Student: The target is ribosome assembly factor mrt4 from Hymenostomatida: MPKSKRSKVVALTKVKKDATGHKQKIQNKLNECVQKYDNIYVFSHENMTTIPFREIQAQWSDSRFFLGKNKVMQIVLGKDSDSEQLDNLHYLTEQIKGDCGLLFTNKTYEEVKNFFDSYGCEEFAKAGHVANETIILQKDSDVFNTFAHTMDVYLRKLGVDVILQNGILNLQSNFVLCQEGKPINTEQAKLLKLLGYKIAQFKIELKCCYHKPSTTFKKLN

The starting minibinder is: SNPEFDREAAILREAIAELVRQGVMSPFQAMKLLRKLRDGEPMSPGEQARVVARVREIVQGFID

In silico complex, binder last:
């Protein structure tokens, strides 16, 4: 049998040199939070690119949110019974998938649930998003009054029938910007954003919790 | 005795100690890994290789 590469453990001899910097700071902070708080939640924030993290963290100053890389969170908490920091914690770690984060807190479950249930964020929809409402731009509406007259070429490229009349862009016919139940295309997404319509509504969803004093894991959905 | 296991275990023990010193690995995680290496000492060479591989995999995750 050839000797395995494990007998030449170059990566492990570099531990003293390579376990520094940004990753180490995140790992240290996570370990502090594991010690400091009784409850750990995993939450989902998929499709939310403008979450006001500073505002949320300020409202919950006696708690700690983490939105970092999943792999770092998984390593610190431990993926399985051999590597987990606390008994049964690996069940929580297994839920760290996709766009998610961690909440460390001593607040009650009811307080956490009420916050996440009531939280809402409006966003601009991307192409492929199924519209929740129908928006129709009315003929002769003033929706384009603030636009530079040179925008007429771009608007026509996006499929909007406008003409320039007396220095103002006028819509020649009713235009369906989006239709409830139908996915929007690239042109519709650009128009919705250009006109300031945030039709995507995203919520932060709790996935699970871990209670440190009882070493219990509970899936919340 | 298995000198290959002894050498690999010594390397891993030093790495674990350094990761704890840096605050990267918790003392509880370190104790579990060190116990696993200790419990591997009386095992057969094949079982010892699996113990080393498992502990190395976990330690490597903290480095990468």
């Amino acid at each position: 049998m050839p000797k395995s590469k494990r007998s030449k453990v170059v990566a492990l001899t570099k531990v003293k040199k390579d376990a520094t910097g940004h990753k180490q700071k995140i790992q240290n902070k996570l370990n502090e939070c594991v010690q400091k708080y009784d409850n750990i939640y995993v939450f989902s924030h998929e499709n939310m690119t403008t979450i006001p993290f500073r505002e949320i963290q300020a409202q919950w100053s006696d708690s700690r949110f983490f939105l970092g890389k999943n792999k770092v969170m998984q390593i610190v908490l431990g993926k399985d019974s051999d590597s987990e920091q606390l008994d049964n914690l690996h069940y929580l770690t297994e839920q760290i998938k996709g766009d998610c984060g961690l909440l460390f807190t001593n607040k009650t479950y009811e307080e956490v649930k009420n916050f996440f249930d009531s939280y809402g964020c409006e966003e601009f929809a991307k192409a492929g998003h199924v519209a929740n409402e129908t928006i129709i731009l009315q003929k002769d509406s003033d929706v384009f009054n603030t636009f530079a007259h040179t925008m007429d070429v771009y608007l026509r490229k996006l499929g909007v029938d406008v003409i320039l009349q007396n220095g103002i862009l006028n819509l020649q016919s009713n235009f369906v910007l989006c239709q409830e139940g139908k996915p929007i295309n690239t042109e519709q997404a650009k128009l919705l954003k250009l006109l300031g319509y945030k039709i995507a509504q995203f919520k932060i969803e709790l996935k699970c919790c871990y209670h440190k004093p009882s070493t219990t894991f509970k899936k919340l959905n | 005795s298995n000198p290959e296991f002894d050498r690999e275990a010594a390397i891993l023990r030093e790495a674990i100690a350094e990761l704890v010193r840096q605050g990267v690995m918790s003392p509880f995680q370190a104790m579990k890994l060190l116990r696993k290496l200790r419990d591997g000492e009386p095992m057969s060479p094949g079982e010892q290789a699996r113990v080393v591989a498992r502990v190395r995999e976990i330690v490597q995750g903290f480095i990468d």

All structures and binding effects here are predicted from computer models, not measured.

What does swapping E to R at binder position 14 do?

Tutor: Predicted binding is essentially unchanged. Neither side chain keeps a steady hold on the target from this spot in helix 1, which may explain why reversing the charge matters so little. Binder Q22 loses its contact with target A19, and the starting design remains the baseline.

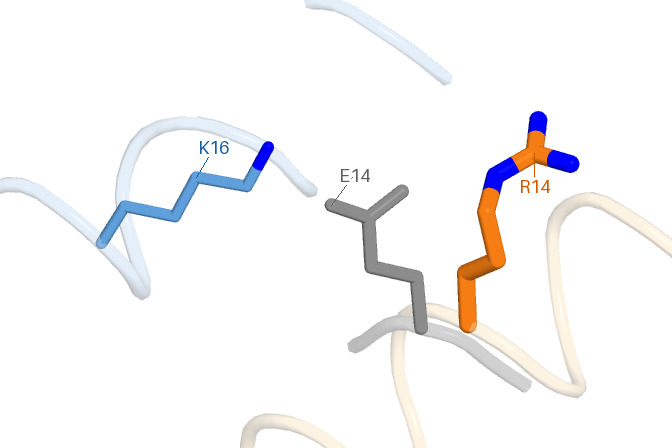
E to R at position 14 near target K16, with the old side chain gray, the new one orange and the target blue. Throughout, dashed lines are the polar contacts of just the one model drawn; the discussion ignores those that don't recur across predictions.

Student: And Q to L at position 29?

Tutor: The modelled interaction gets much weaker. Q29, in helix 2, hydrogen-bonds to the backbone of target V76 and S83 and rests against target Q85. Leucine's side chain cannot make those bonds, which may matter in this particular sequence, and the variant has no reliable placement. Q29 stays.

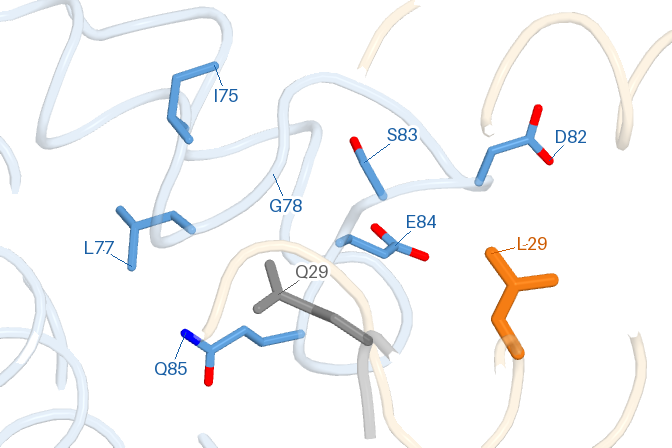
Q to L at position 29, overlaid on the earlier pose near target S83 and Q85.

Student: What about F to M at position 28?

Tutor: Predicted binding is improved. In helix 2, the phenylalanine lies against target Q85, while methionine only grazes it. A flexible chain may suit this polar neighbor better than a rigid ring, though the contacts alone don't explain the gain. M28 joins the baseline.

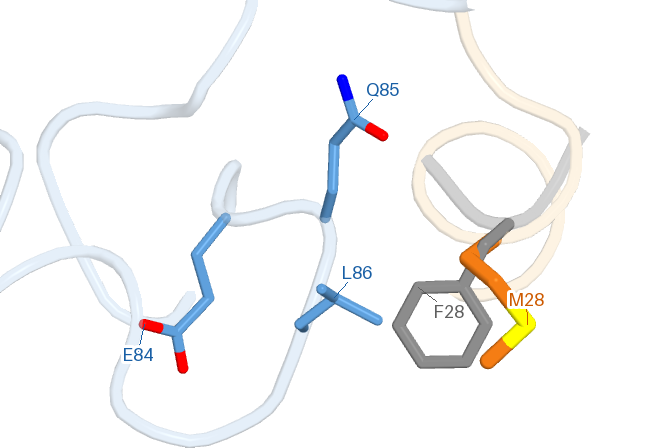
F to M at position 28, beside target E84, Q85 and L86.

Student: With M28 in place, how does Q to L at position 29 fare?

Tutor: Again, predicted binding is sharply reduced. The glutamine's bonds to target V76 and S83 are given up, and the pose becomes uncertain. M28 does not make this swap tolerable, so it is set aside.

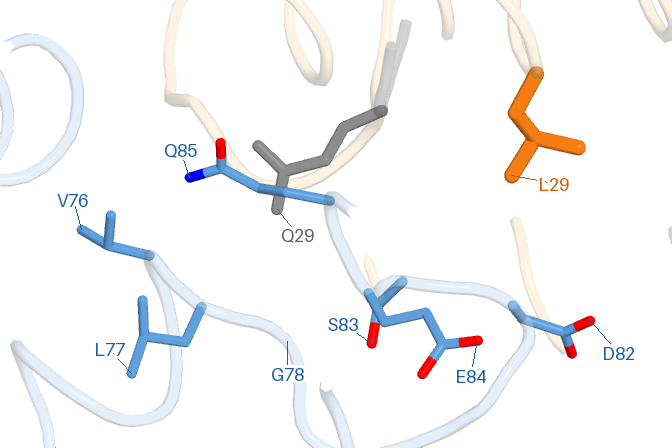
Q to L at position 29, overlaid on the earlier pose near target V76, S83 and Q85.

Student: I to M at position 63?

Tutor: The modelled interaction is about as strong as before. Isoleucine, at the end of helix 3, contacts target V15, and the longer methionine also reaches target A11. Both offer nonpolar surface to nonpolar partners, and the extra reach brings no clear benefit. The baseline keeps I63.

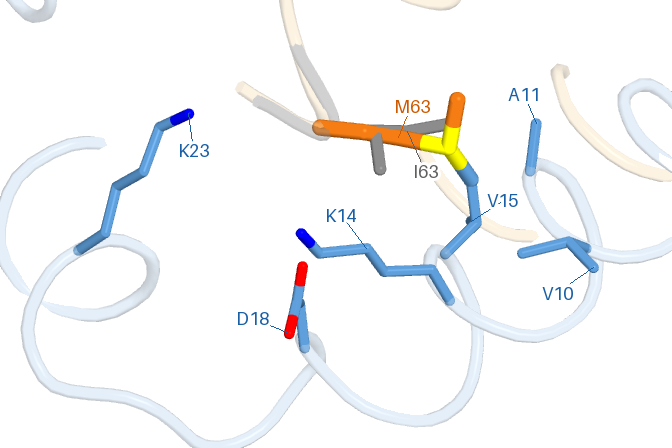
I to M at position 63, near target A11 and V15.

Student: What happens with G to F at position 23?

Tutor: Predicted binding drops steeply. G23 sits in the loop after helix 1 and makes a backbone hydrogen bond with target N31. With phenylalanine, no dependable pose emerges. A bulky ring may crowd this close approach, or the loop may need a bend that glycine adopts easily. G23 stays.

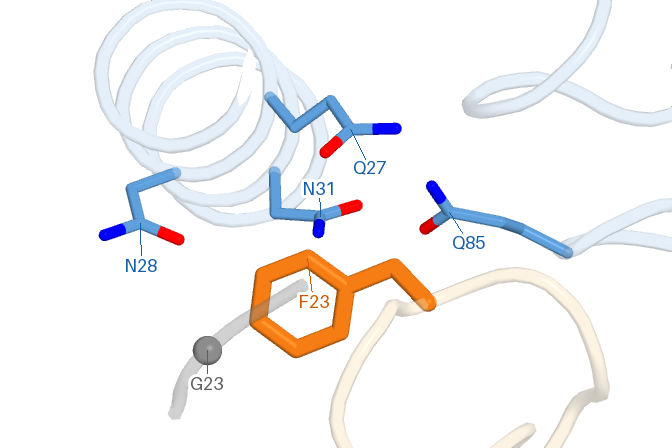
G to F at position 23, overlaid on the earlier pose near target N28 and N31.

Student: Suppose R to D at position 56 comes with I to E at position 63?

Tutor: Together they make the modelled interaction far weaker. In the baseline's helix 3, R56 brushes target K8 and I63 leans on target V15, but the variant's placement is unclear. A carboxylate is a poor partner for valine, though the two effects can't be separated here. Neither swap is kept.

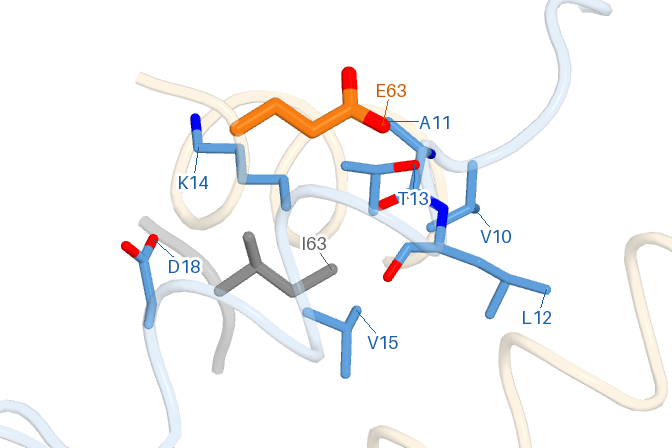
I to E at position 63, overlaid on the earlier pose near target A11, L12 and V15.

Student: And R to Q at position 56 alone?

Tutor: Predicted binding is greatly reduced, so arginine stays. Glutamine remains polar but lacks the charge, and the model cannot settle the binder in place. Arginine's light touch on target K8 hardly explains such a loss.

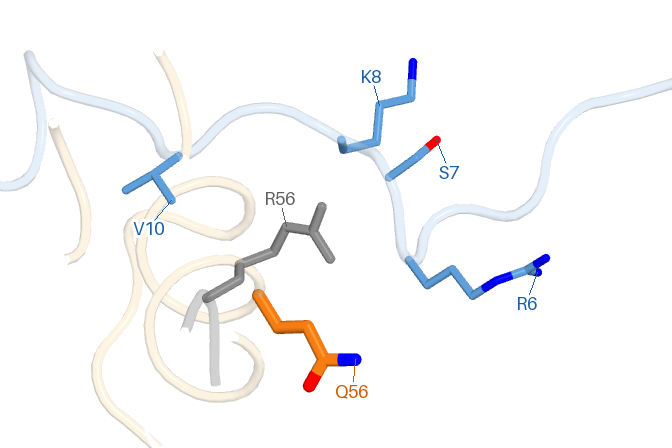
R to Q at position 56, overlaid on the earlier pose near target R6 and K8.

Student: How about R to N at position 7?

Tutor: The modelled interaction weakens greatly. R7, in helix 1, has no lasting target contact, yet asparagine leaves the pose in doubt. Asparagine is less suited to helices, so the effect could run through the binder's fold. The baseline holds.

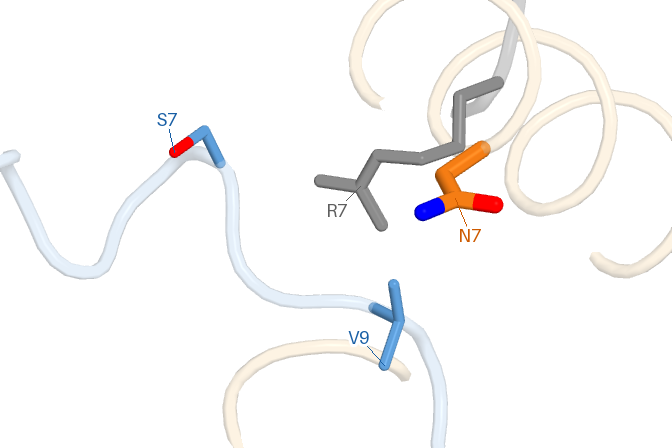
R to N at position 7, overlaid on the earlier pose near target S7 and V9.

Student: R to M at position 56?

Tutor: Here too, predicted binding falls a long way. Methionine is long but uncharged, and the faint contact with target K8 gives way to an unreliable pose. Every replacement so far removes the positive charge, suggesting that it matters in a way the contacts don't show. R56 remains.

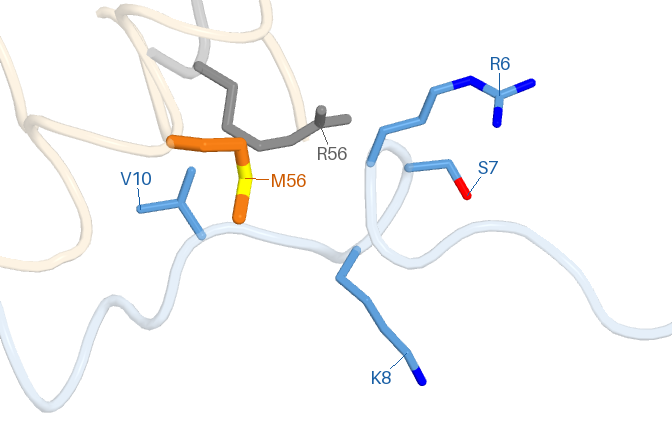
R to M at position 56, overlaid on the earlier pose near target S7 and K8.

Student: What of K to Q at position 32, with Q to E at position 60?

Tutor: This candidate's modelled interaction is much weaker. K32, in helix 2, hydrogen-bonds to the backbone of target S81 and E84 and forms a salt bridge with E84. Q60, in helix 3, has no regular partner. Losing the salt bridge could explain the uncertain pose, but the new charge at 60 might contribute. Both swaps are dropped.

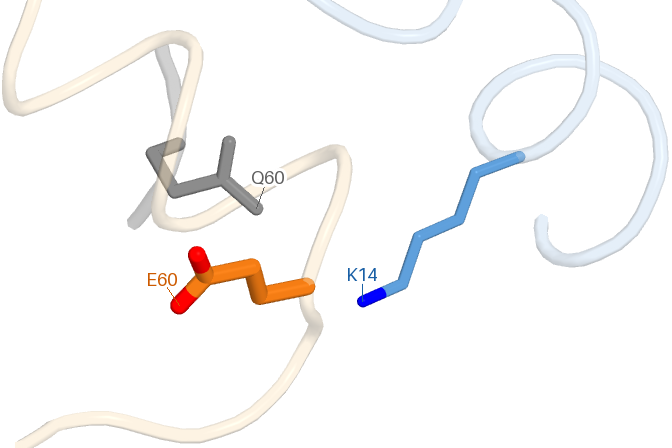
Q to E at position 60, overlaid on the earlier pose near target K14.

Student: And R to L at position 54?

Tutor: Predicted binding is heavily reduced. From helix 3, R54 forms salt bridges with target D80 and D82 and lies against D82. Leucine offers this acidic loop no countercharge, which probably explains why the binder finds no clear position. R54 stays.

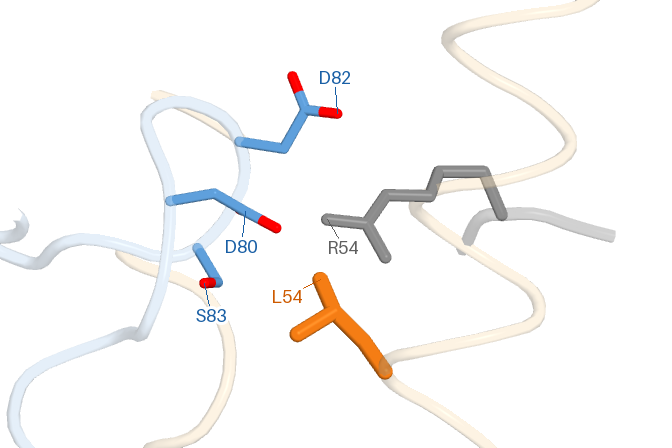
R to L at position 54, overlaid on the earlier pose near target D80, D82 and S83.

Student: How do G to Y at position 23 and K to H at position 32 fare together?

Tutor: The modelled interaction gets far weaker, and the pose is unreliable. Tyrosine puts a ring where glycine bonds to target N31. Histidine, shorter than lysine and mostly neutral, is ill suited to the salt bridge with target E84. Either could be responsible, and neither is carried forward.

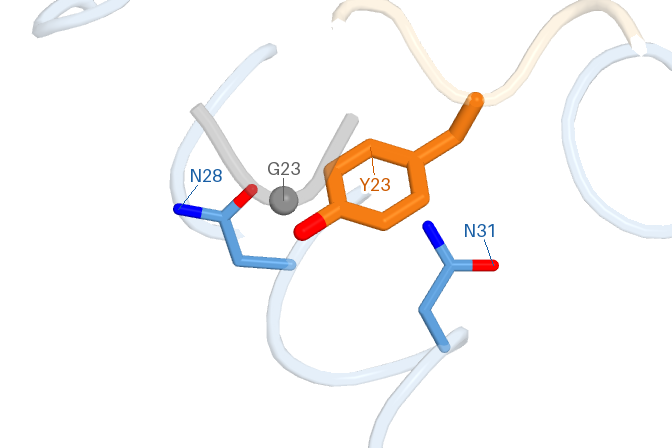
G to Y at position 23, overlaid on the earlier pose near target N28 and N31.

Student: E to G at position 4?

Tutor: There is a large loss in predicted binding. E4 has no stable target partner, so contacts don't account for the doubtful pose with glycine. Its flexibility may loosen the start of helix 1. The baseline keeps E4.

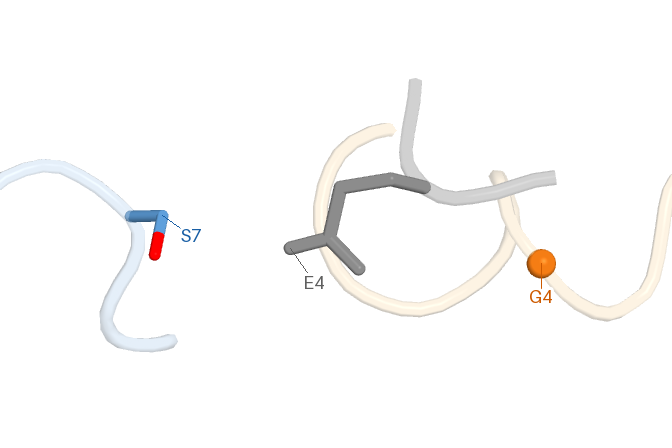
E to G at position 4, overlaid on the earlier pose near target S7.

Student: What does G to A at position 40 do?

Tutor: The modelled interaction gets stronger. Neither residue engages the target steadily, so the benefit is presumably indirect. Alanine favors helices more than glycine does and may firm up helix 2. A40 enters the baseline alongside M28.

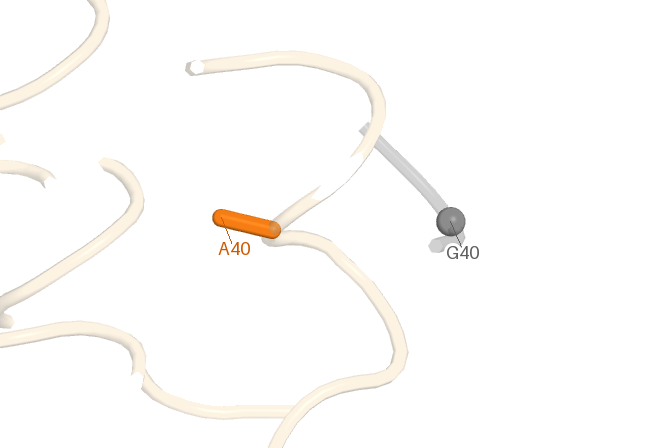
G to A at position 40, with the old binder overlaid on the new pose and no target residue close enough to draw.

Student: And G to P at position 61?

Tutor: Predicted binding improves. Glycine, late in helix 3, only skims target I75. Proline sits against it and makes a backbone hydrogen bond with target K23. Nearby, binder I63 trades target K14 for L12, while binder L19 loses target V15 and binder Q22 loses its backbone bond to target N28. Proline often disrupts helices, but this close to the chain's end its ring may usefully fix the backbone and cover the nonpolar isoleucine. P61 is kept.

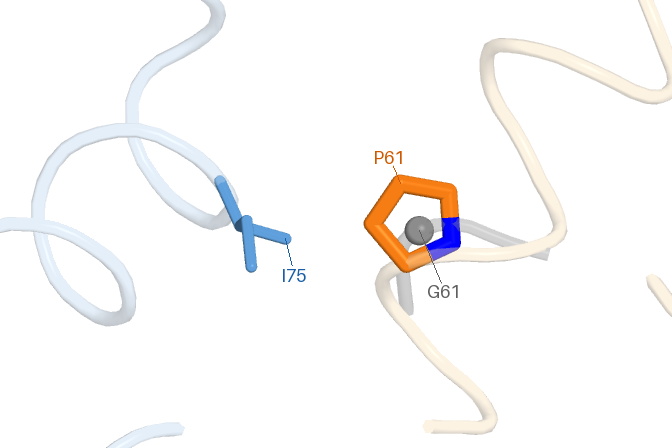
G to P at position 61, beside target I75.

Student: What about E to R at position 18, together with Q to L at position 29?

Tutor: The pair makes the modelled interaction stronger and joins the baseline. Position 18, in helix 1, holds no steady target contact before or after. Leucine at 29 gives up the glutamine's bonds to target V76 and S83 and its contact with Q85, and instead nestles against S83.

Those bonds are therefore dispensable in this sequence, despite the earlier losses with leucine. A40, P61 or R18 may make the difference, but no candidate tells us which, or which of these two swaps brings the gain.

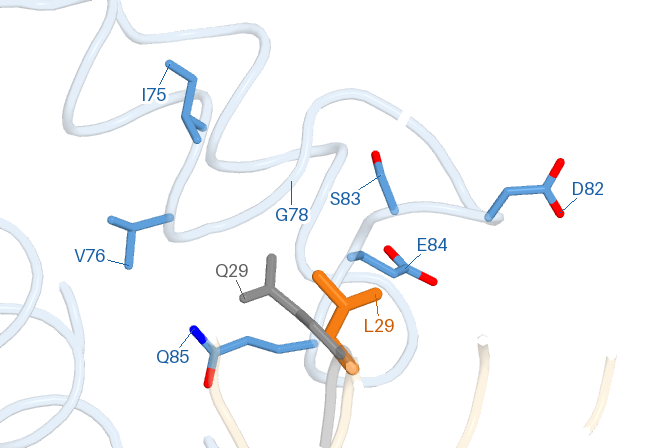
Q to L at position 29, near target V76, S83 and Q85.

Student: Which design is best overall?

Tutor: This one, with R18, M28, L29, A40 and P61. Its predicted binding is far better than the starting design's, and its interface is modelled with confidence: SNPEFDREAAILREAIARLVRQGVMSPMLAMKLLRKLRDAEPMSPGEQARVVARVREIVQPFID

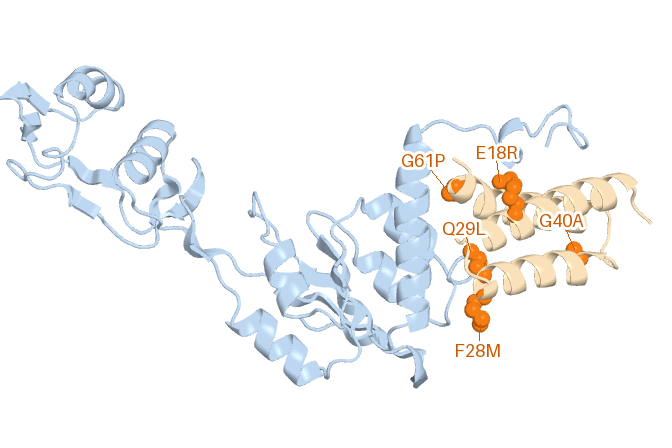
The final complex, with the target pale blue, the binder pale orange and the changed side chains as orange spheres.

Student: So what does this target want from a binder?

Tutor: The predictions favor long, positively charged side chains facing its acidic loop. Binder R54 pairs with target D80 and D82, K36 pairs with D82, and K32 bonds to the backbone of S81 and E84. Nonpolar side chains fit alongside, with binder L29 on target S83, I58 on D82 and S83, and P61 and F62 on I75.

They also favor a close approach by the binder's first loop. The backbone from Q22 to V24 bonds to target N28 and N31, with glycine at 23, while binder V24 rests on target Q24 and Q27, and S26 on Q85. Methionine is preferred to phenylalanine at binder position 28, and alanine to glycine at 40.

The predictions argue against aromatic rings at binder position 23, removing the positive charge at 54 or 56, and probably removing it at 32. Helix-weakening residues at 4 and 7 also fare badly, despite the lack of steady contacts there. Leucine at 29 depends on its setting, and is favored only in the company of R18, A40 and P61.